Researcher: The target is migration and invasion enhancer 1 from mosquitoes (Culicidae), and the binder is an antibody Fv.

Target sequence: MENIVKNENINVTPQTRVEIEYCNICNSKPQCLELATIIRERIPDAEVVCRSGRRGSFEVQINDTLVHSKLSSLAFPDYEQVVENVRNAKEGRPVQTVAQQPITECVVQ

Starting Fv: VH: QVQLVQSGAEVKKPGASVKVSCKASGYTFTDHYMHWVRQAPGQGLEWMGYILAPLGEIKYNEKFKGKATMTSDTSASTAYMELSSLRSDDTAVYYCARSRYIIPVAFNYWGQGTTVTVSS VL: DIVMTQSPSTLSASVGDRVTITCKASQSIDDGLAWYQQKPGKAPKLLISDATRLRSGVPSRFSGSGSGTEFTLTISSLQPDDFATYFCQQEYNNIFTFGQGTKLEIK

Predicted structure:
């Protein structure tokens, strides 16, 4: 079992980090800010970051887990499911992927 | 703890091909970029391209289109890079490196490198 | 295509010195820049992401600054372990480019 003192690459008190990539040219920044506001109100100690990125994007990552991809699903996420995933992550429960992606090995080919 | 373990060194003749592997552990392979980076002897780093499993996206540096073919086996958490029609100037160390889905600029984990030597 | 130009190519310095390495981008890349340290025979190690964000486990004597087209890596008080080659690397529209490197040598 690693010791917090022995592994300086790990934050001692991990914060739930939510990163949201949005498409600036698509004018999706308001959706990102709206979702960020909801997350901060419901889970005040969560760190939420909105970042401008790829065209057509609205991608939600909680810690290192991708929970929604508009680039893949062509849809915005259900905000309540995102909030519930952030709560689950904060409380040490598994996060639930909210987007449906094509299921096959050929996605990689 | 995140690890990227690459296959061993290869010695090849001009005209042959080589396939380098990069086995990932300690994270969800399908949630991140996997990049390939080349370093010729005594030279700097060259980005060759990436595979992004969640989107089925593969992107090549134009310099390496036709030379490199990148694939992955998600059930084995392993990325592959094949180099075809090898020439002596393909002699280099080839690295795999991981970056995050949203912040791809930062290659935060690297494989140990695979030396490919092409000699007649 | 974005060209990354590092300067200097080689830097001689002594333990305790403050050193500065500069990267210039041929066009604005916002803060999409990372710095790496590489020792002979080893893979590069990420030091700084997003131009200024010091990575966990990297000594605080390392710092990054800049945005847009000009970026700087600073080592405030050089230690023996810091003699290595340093690379900047940019990302813009999912295209990645490394600078040519700066070799930091003992004076």
């Amino acid at each position: 079992m690693e010791n917090i003192v022995k592994n300086e690459n790990i934050n001692v008190t991990p914060q739930t980090r939510v990163e949201i990539e949005y498409c600036n040219i698509c004018n999706s920044k308001p959706q990102c800010l709206e979702l960020a506001t909801i997350i901060r109100e419901r889970i005040p100690d969560a760190e939420v970051v909105c970042r401008s990125g790829r065209r057509g994007s609205f991608e939600v990552q909680i810690n290192d887990t991708l929970v929604h991809s508009k680039l893949s699903s062509l849809a915005f996420p259900d905000y309540e499911q995102v909030v519930e995933n952030v709560r689950n992550a904060k409380e040490g429960r598994p996060v639930q992927t909210v987007a449906q992606q094509p299921i096959t090995e050929c996605v990689v080919q | 703890q995140v690890q990227l373990v690459q296959s061993g060194a290869e010695v090849k003749k001009p005209g042959a091909s080589v396939k380098v592997s990069c086995k990932a552990s300690g994270y969800t392979f399908t949630d991140h970029y996997m990049h390939w980076v080349r370093q010729a002897p005594g030279q700097g780093l060259e980005w060759m391209g990436y595979i992004l499993a969640p989107l089925g996206e593969i992107k090549y540096n134009e310099k390496f289109k036709g030379k490199a073919t990148m694939t992955s086996d998600t059930s084995a958490s392993t990325a592959y890079m094949e180099l075809s029609s090898l020439r002596s100037d393909d002699t280099a160390v080839y690295y795999c490196a991981r970056s995050r889905y949203i912040i791809p600029v930062a290659f935060n984990y690297w494989g140990q490198g695979t030396t490919v030597t092409v000699s007649s | 295509d974005i060209v990354m130009t590092q300067s200097p190519s080689t830097l001689s310095a002594s333990v305790g010195d403050r050193v500065t390495i500069t990267c210039k981008a041929s066009q604005s890349i916002d803060d999409g820049l990372a710095w790496y340290q590489q020792k002979p025979g080893k893979a590069p190690k990420l030091l700084i992401s997003d131009a200024t964000r010091l990575r966990s486990g990297v000594p605080s004597r390392f710092s990054g600054s800049g945005s847009g087209t000009e970026f700087t890596l600073t080592i405030s008080s050089l230690q023996p372990d810091d003699f290595a080659t340093y690379f900047c690397q940019q990302e813009y529209n999912n295209i990645f480019t490394f600078g040519q490197g700066t070799k930091l040598e003992i004076k």

Where is the site?

Modeller: It spans strand residues R17, E19, E21, R51, E59, Q61, L66 and S69, and loop residues R54, N63, D64, L71, S72 and T97. Target residues have no prefix, while H: and L: mark the binder's heavy and light chains, each numbered sequentially. All structures are computed, and each effect reflects a prediction of interface quality rather than a measurement.

Researcher: With the starting Fv as the baseline, what does H:I103R in CDR-H3 do?

Modeller: It gives a predicted gain and becomes the baseline. Isoleucine lies against E19 and R51; arginine keeps only the R51 contact, despite their like charges. The pose shifts and the H:I102 backbone gains a hydrogen bond to Q61, so the benefit may be indirect.

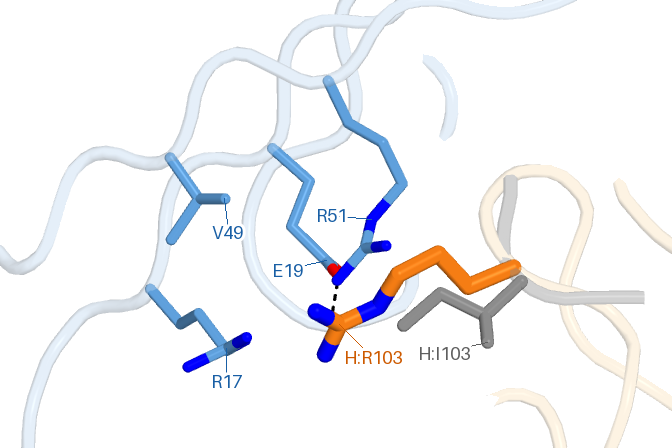
H:I103R, with the old side chain gray, the new one orange, and target residues R17, E19, V49 and R51 blue. Each close-up shows one of several predicted models, with close polar atoms joined by dashes; the text follows the consensus of the predictions, so the two can differ.

Researcher: And next door, H:I102K?

Modeller: Predicted binding is far weaker. Isoleucine rests on E19, E21, E59, V60 and Q61, whereas the lysine mutant cannot be placed reliably. The glutamates might seem to invite a positive charge, but compact, branched packing probably matters more.

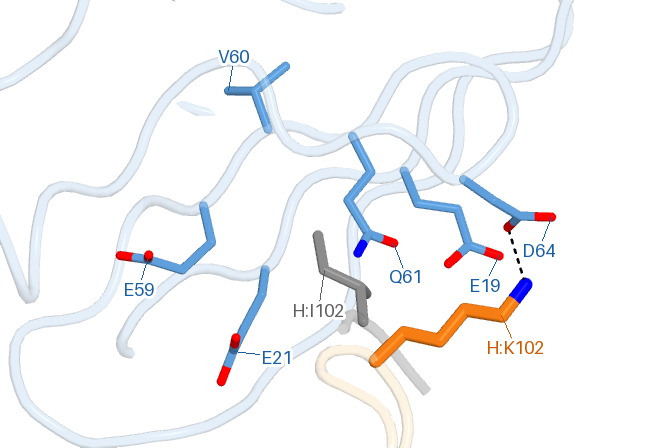
H:I102K among E19, E21, E59, V60 and Q61.

Researcher: What about H:Y101L, in the same loop?

Modeller: That is a large predicted loss. Tyrosine contacts R54, E59 and L66, hydrogen-bonds to E59 and S69, and bonds to Q61 through its backbone. The mutant's pose is uncertain, plausibly because leucine offers neither the broad ring nor the hydroxyl.

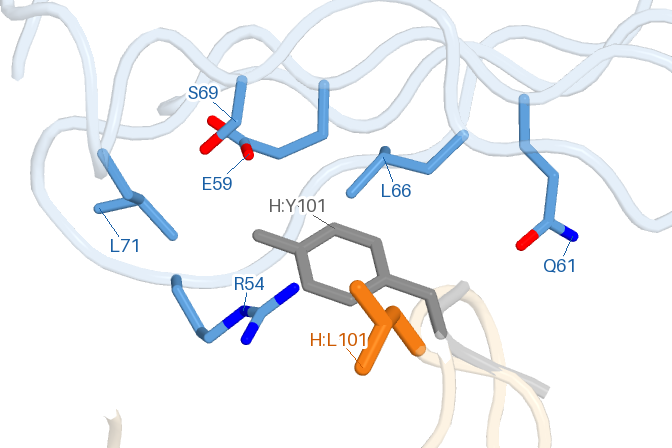
H:Y101L laid onto the baseline pose, with R54, E59, Q61, L66 and S69.

Researcher: How does H:L55I in CDR-H2 fare?

Modeller: It is predicted to be tolerated, without gain, so leucine stays. Leucine touches L71 and S72, while isoleucine reaches only L71. D64 also loses its contact with H:H32 and its salt bridge with H:R98, suggesting these are dispensable.

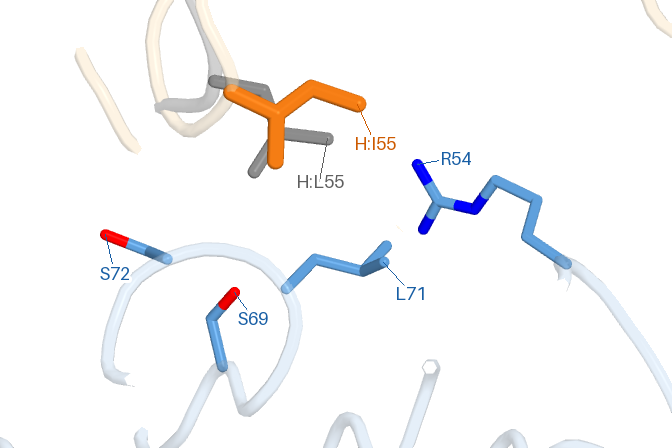
H:L55I beside R54, S69, L71 and S72.

Researcher: Back in CDR-H3, what happens with H:R100I?

Modeller: This mutant is a much poorer predicted binder. Arginine, though near the positive R17, forms salt bridges with E19 and D64 and a hydrogen bond to the N63 backbone. Isoleucine's side chain can make none of these, and no dependable pose emerges to show whether that is the cause.

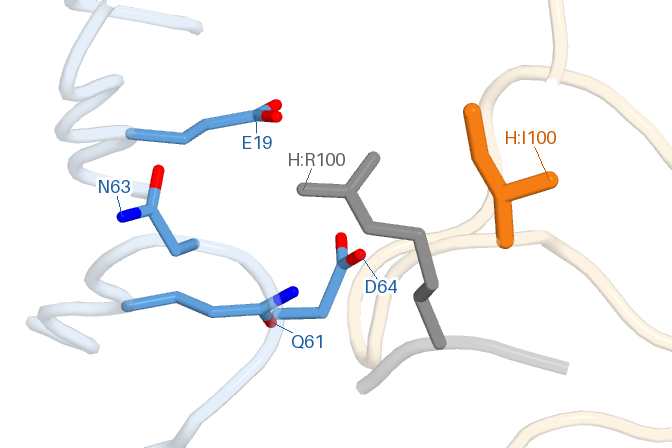
H:R100I with E19, Q61, N63 and D64.

Researcher: And L:N93D in CDR-L3?

Modeller: Predicted binding is essentially unchanged, and the baseline stands. Neither side chain touches the target consistently, so the new charge apparently has no partner. Elsewhere, H:R100 loses its hydrogen bond to the N63 backbone.

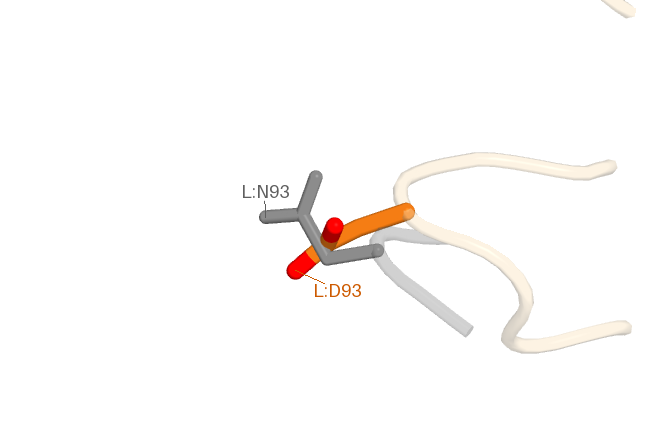
L:N93D, with no target residue close enough to draw.

Researcher: What does H:Y101Q do?

Modeller: It is predicted to be severely damaging. Where tyrosine lay across R54, E59 and L66, glutamine yields no trustworthy arrangement. Since neither hydrophobic leucine nor polar glutamine suffices, this spot probably needs aromatic packing, perhaps together with hydrogen bonding.

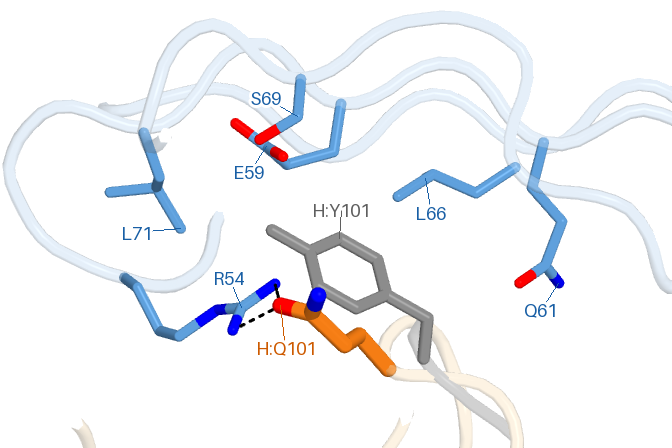
H:Y101Q amid R54, E59, Q61, L66 and S69.

Researcher: How about H:D31H in CDR-H1?

Modeller: Predicted binding is stronger, and the substitution joins H:I103R in the baseline. Aspartate only leans on L66 in the previous baseline; histidine also hydrogen-bonds to its backbone. A largely neutral ring may suit this hydrophobic neighbour better than a carboxylate does. The H:H32 and H:R98 contacts with D64 disappear.

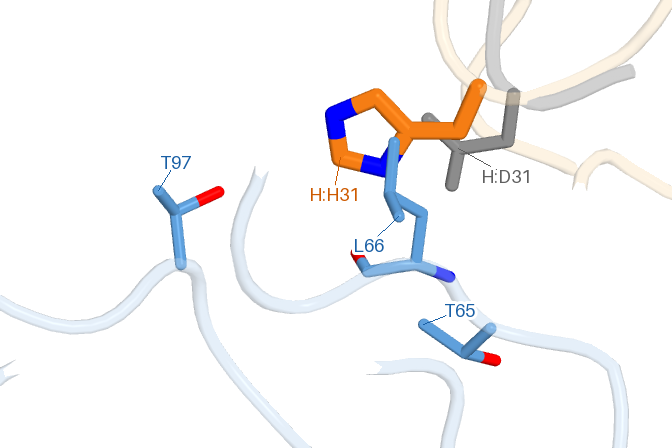
H:D31H near T65, L66 and T97.

Researcher: On that baseline, what comes of H:R100T?

Modeller: It is predicted to be about neutral and is not kept. Threonine simply touches D64, giving up arginine's salt bridges, Q61 packing and N63 bond. New contacts may compensate: H:I102 meets I20 and the L:L54 backbone bonds to N11, although L:D50 approaches the like-charged E19. Isoleucine sat in a different baseline, so the two substitutions are not directly comparable.

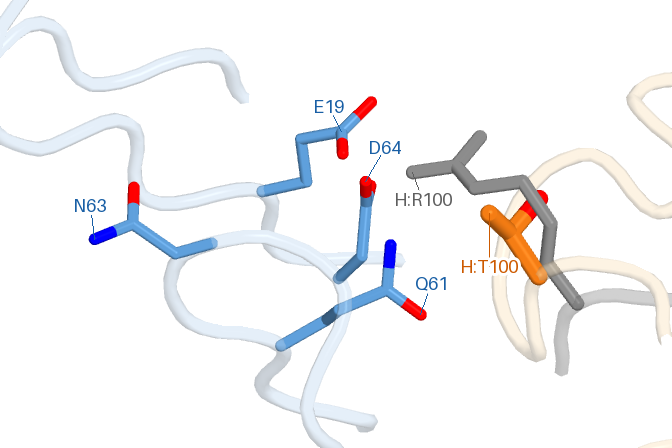
H:R100T alongside E19, Q61, N63 and D64.

Researcher: What is the effect of H:L52E in CDR-H2?

Modeller: A large predicted loss. Leucine only grazes R54, whereas glutamate forms a salt bridge with it, and H:Y101 gains a hydrogen bond to R54 too. These contacts don't explain the result, though stripping water from a carboxylate can cost more than a salt bridge repays.

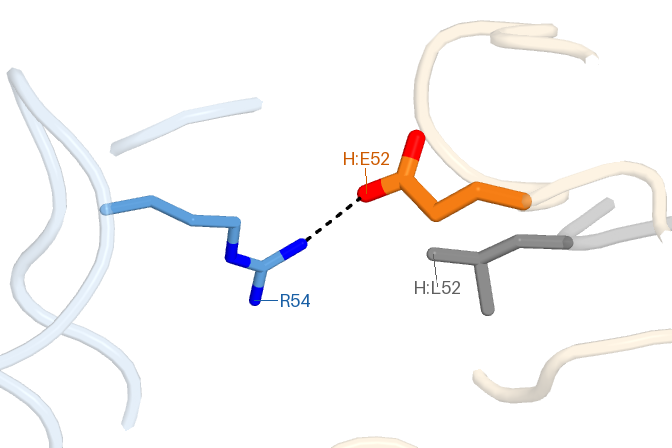
H:L52E next to R54.

Researcher: And H:P54L, further along that loop?

Modeller: It is a far better predicted binder and becomes the baseline. Proline scarcely reaches S72, while leucine settles against it. Better filling of the site's edge may be responsible, as may release of proline's backbone constraint.

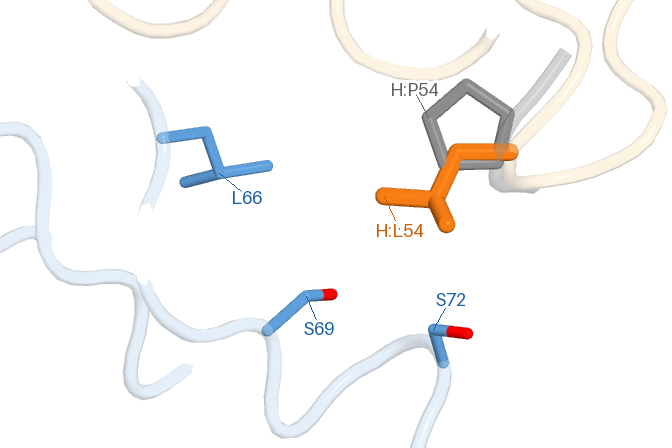
H:P54L with L66, S69 and S72.

Researcher: How does H:I102P compare?

Modeller: Predicted binding is much weaker. Proline retains packing with E21, E59 and Q61 but loses E19 and the backbone hydrogen bond to Q61, perhaps because it has no amide hydrogen. H:R100 also lets go of N63, and H:Y101 of R54. A new salt bridge between H:E57 and R54 apparently cannot make up for this.

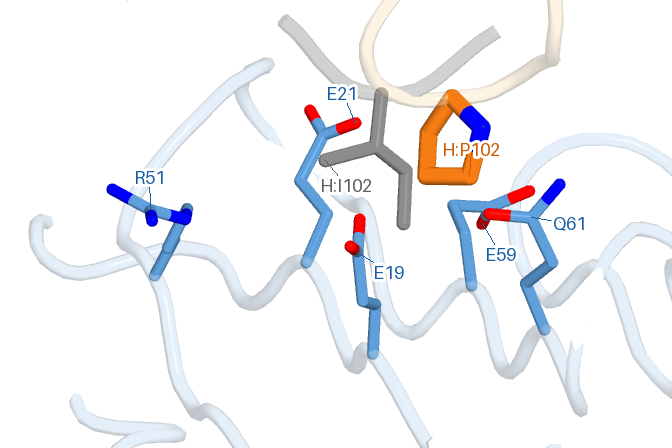
H:I102P among E19, E21, R51, E59 and Q61.

Researcher: What about H:R100L?

Modeller: It is predicted to be tolerated, leaving the baseline as it is. Leucine rests against D64 without arginine's polar bonds. The pose moves, bringing L:V15 onto I4 and L:D50 near E19, while L:R53 takes over the salt bridge to E19, which may offset the missing bonds.

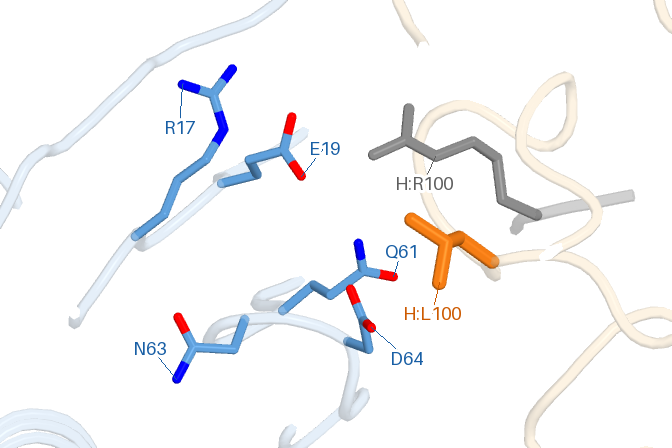
H:R100L beside R17, E19, Q61, N63 and D64.

Researcher: And H:R100F?

Modeller: That one is a poorer predicted binder. Phenylalanine also trades arginine's network for packing against D64. The Fv repositions, with L:L54 and L:G57 hydrogen-bonding to N11 through their backbones. The contacts don't make clear why it fares worse than leucine.

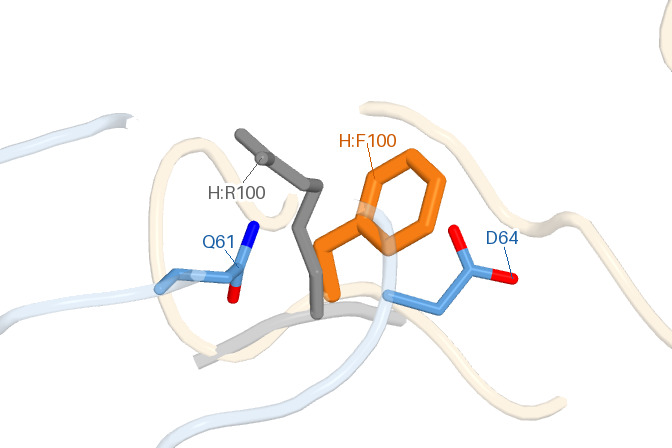
H:R100F with Q61 and D64, the old binder laid onto the new pose.

Researcher: What follows from reversing a charge with H:R103D?

Modeller: It is predicted to be highly damaging. Aspartate turns the like-charge contact with R51 into a salt bridge, but the pose changes. H:H31 leaves L66, H:L54 moves from S72 to L66, and H:L55 leaves L71. That disturbed packing seems to outweigh both the bridge and new H:Y101 hydrogen bonds to R54 and S69.

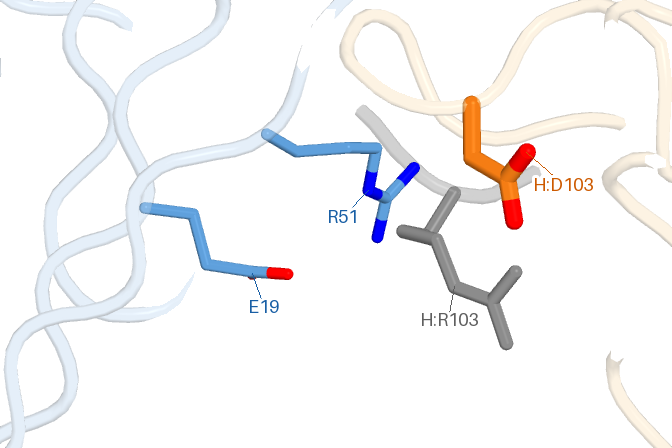
H:R103D near E19 and R51.

Researcher: How does H:R100S turn out?

Modeller: It brings a predicted loss. Of arginine's partners, serine touches only D64, and the Fv shifts so that L:S60 packs and hydrogen-bonds with N9. Threonine has the same local contact, so that alone cannot account for the drop.

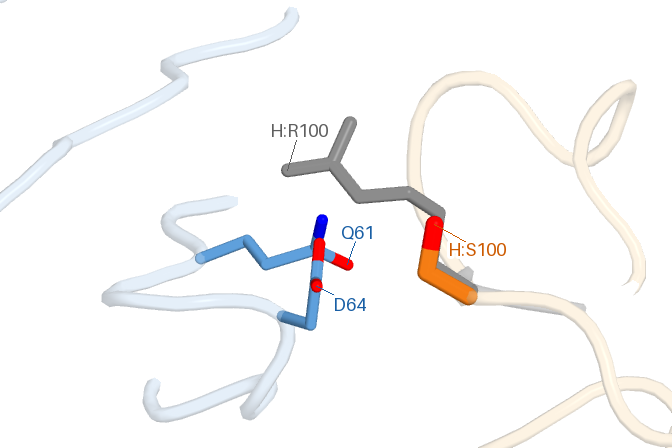
H:R100S with Q61 and D64, the old binder overlaid on the new pose.

Researcher: And H:R100N?

Modeller: Predicted binding holds about level, so arginine stays. Asparagine gives up the salt bridges and the N63 bond, but lies against Q61 and D64 and hydrogen-bonds to D64. Together with a new bond from the H:Y101 backbone to R54, that may be enough to compensate.

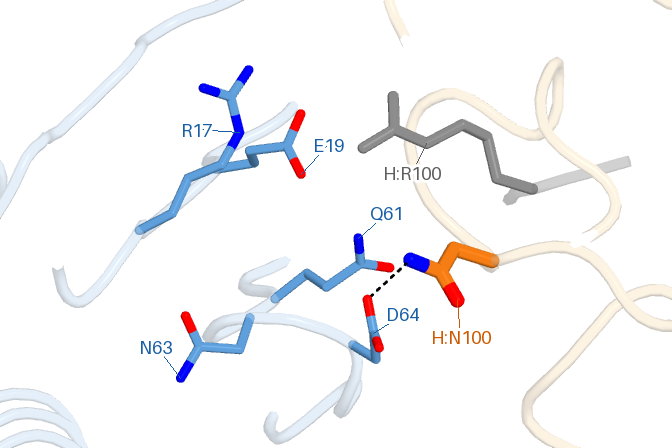
H:R100N amid R17, E19, Q61, N63 and D64.

Researcher: Which mutant ranks highest overall?

Modeller: H:D31H + H:P54L + H:I103R, a far better predicted binder than the starting Fv, with a confidently modelled interface.

Its sequence: VH: QVQLVQSGAEVKKPGASVKVSCKASGYTFTHHYMHWVRQAPGQGLEWMGYILALLGEIKYNEKFKGKATMTSDTSASTAYMELSSLRSDDTAVYYCARSRYIRPVAFNYWGQGTTVTVSS VL: DIVMTQSPSTLSASVGDRVTITCKASQSIDDGLAWYQQKPGKAPKLLISDATRLRSGVPSRFSGSGSGTEFTLTISSLQPDDFATYFCQQEYNNIFTFGQGTKLEIK

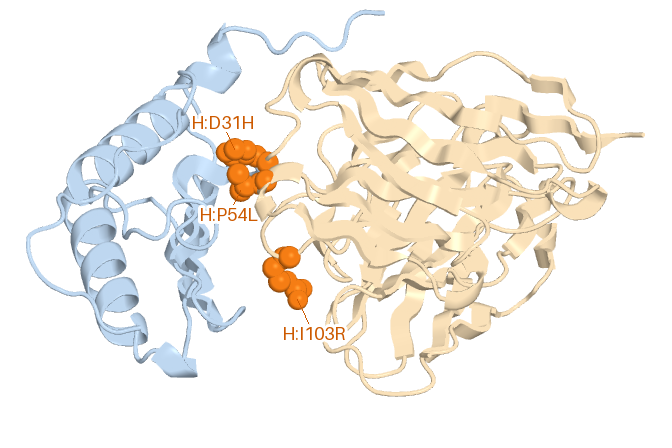
The whole complex, with the target pale blue, the binder pale orange and the side chains of H:D31H + H:P54L + H:I103R as orange spheres.

Researcher: So what does this target want from a binder?

Modeller: The predictions favor an interface centred on CDR-H3. H:Y101 supplies an aromatic ring over R54, E59 and L66 and a hydrogen bond to E59. H:I102 supplies branched hydrophobic packing among the glutamates and a backbone able to bond to Q61. Around that core, they favor histidine at H:31 against L66, and leucines at H:54 and H:55 covering S72 and L71, with isoleucine tolerated at H:55.

H:R100 pairs with E19 and D64 but is replaceable in the later baselines, where threonine, leucine and asparagine are predicted to be tolerated. Phenylalanine and serine bring predicted losses, and isoleucine a large one in an earlier baseline, so no simple rule of size or polarity holds there.

The predictions argue against leucine or glutamine at H:101, proline at H:102, and choosing residues by opposite charge alone. Lysine at H:102, glutamate at H:52 and aspartate at H:103 all look complementary, yet each sharply weakens predicted binding, while arginine is favored at H:103 even beside R51.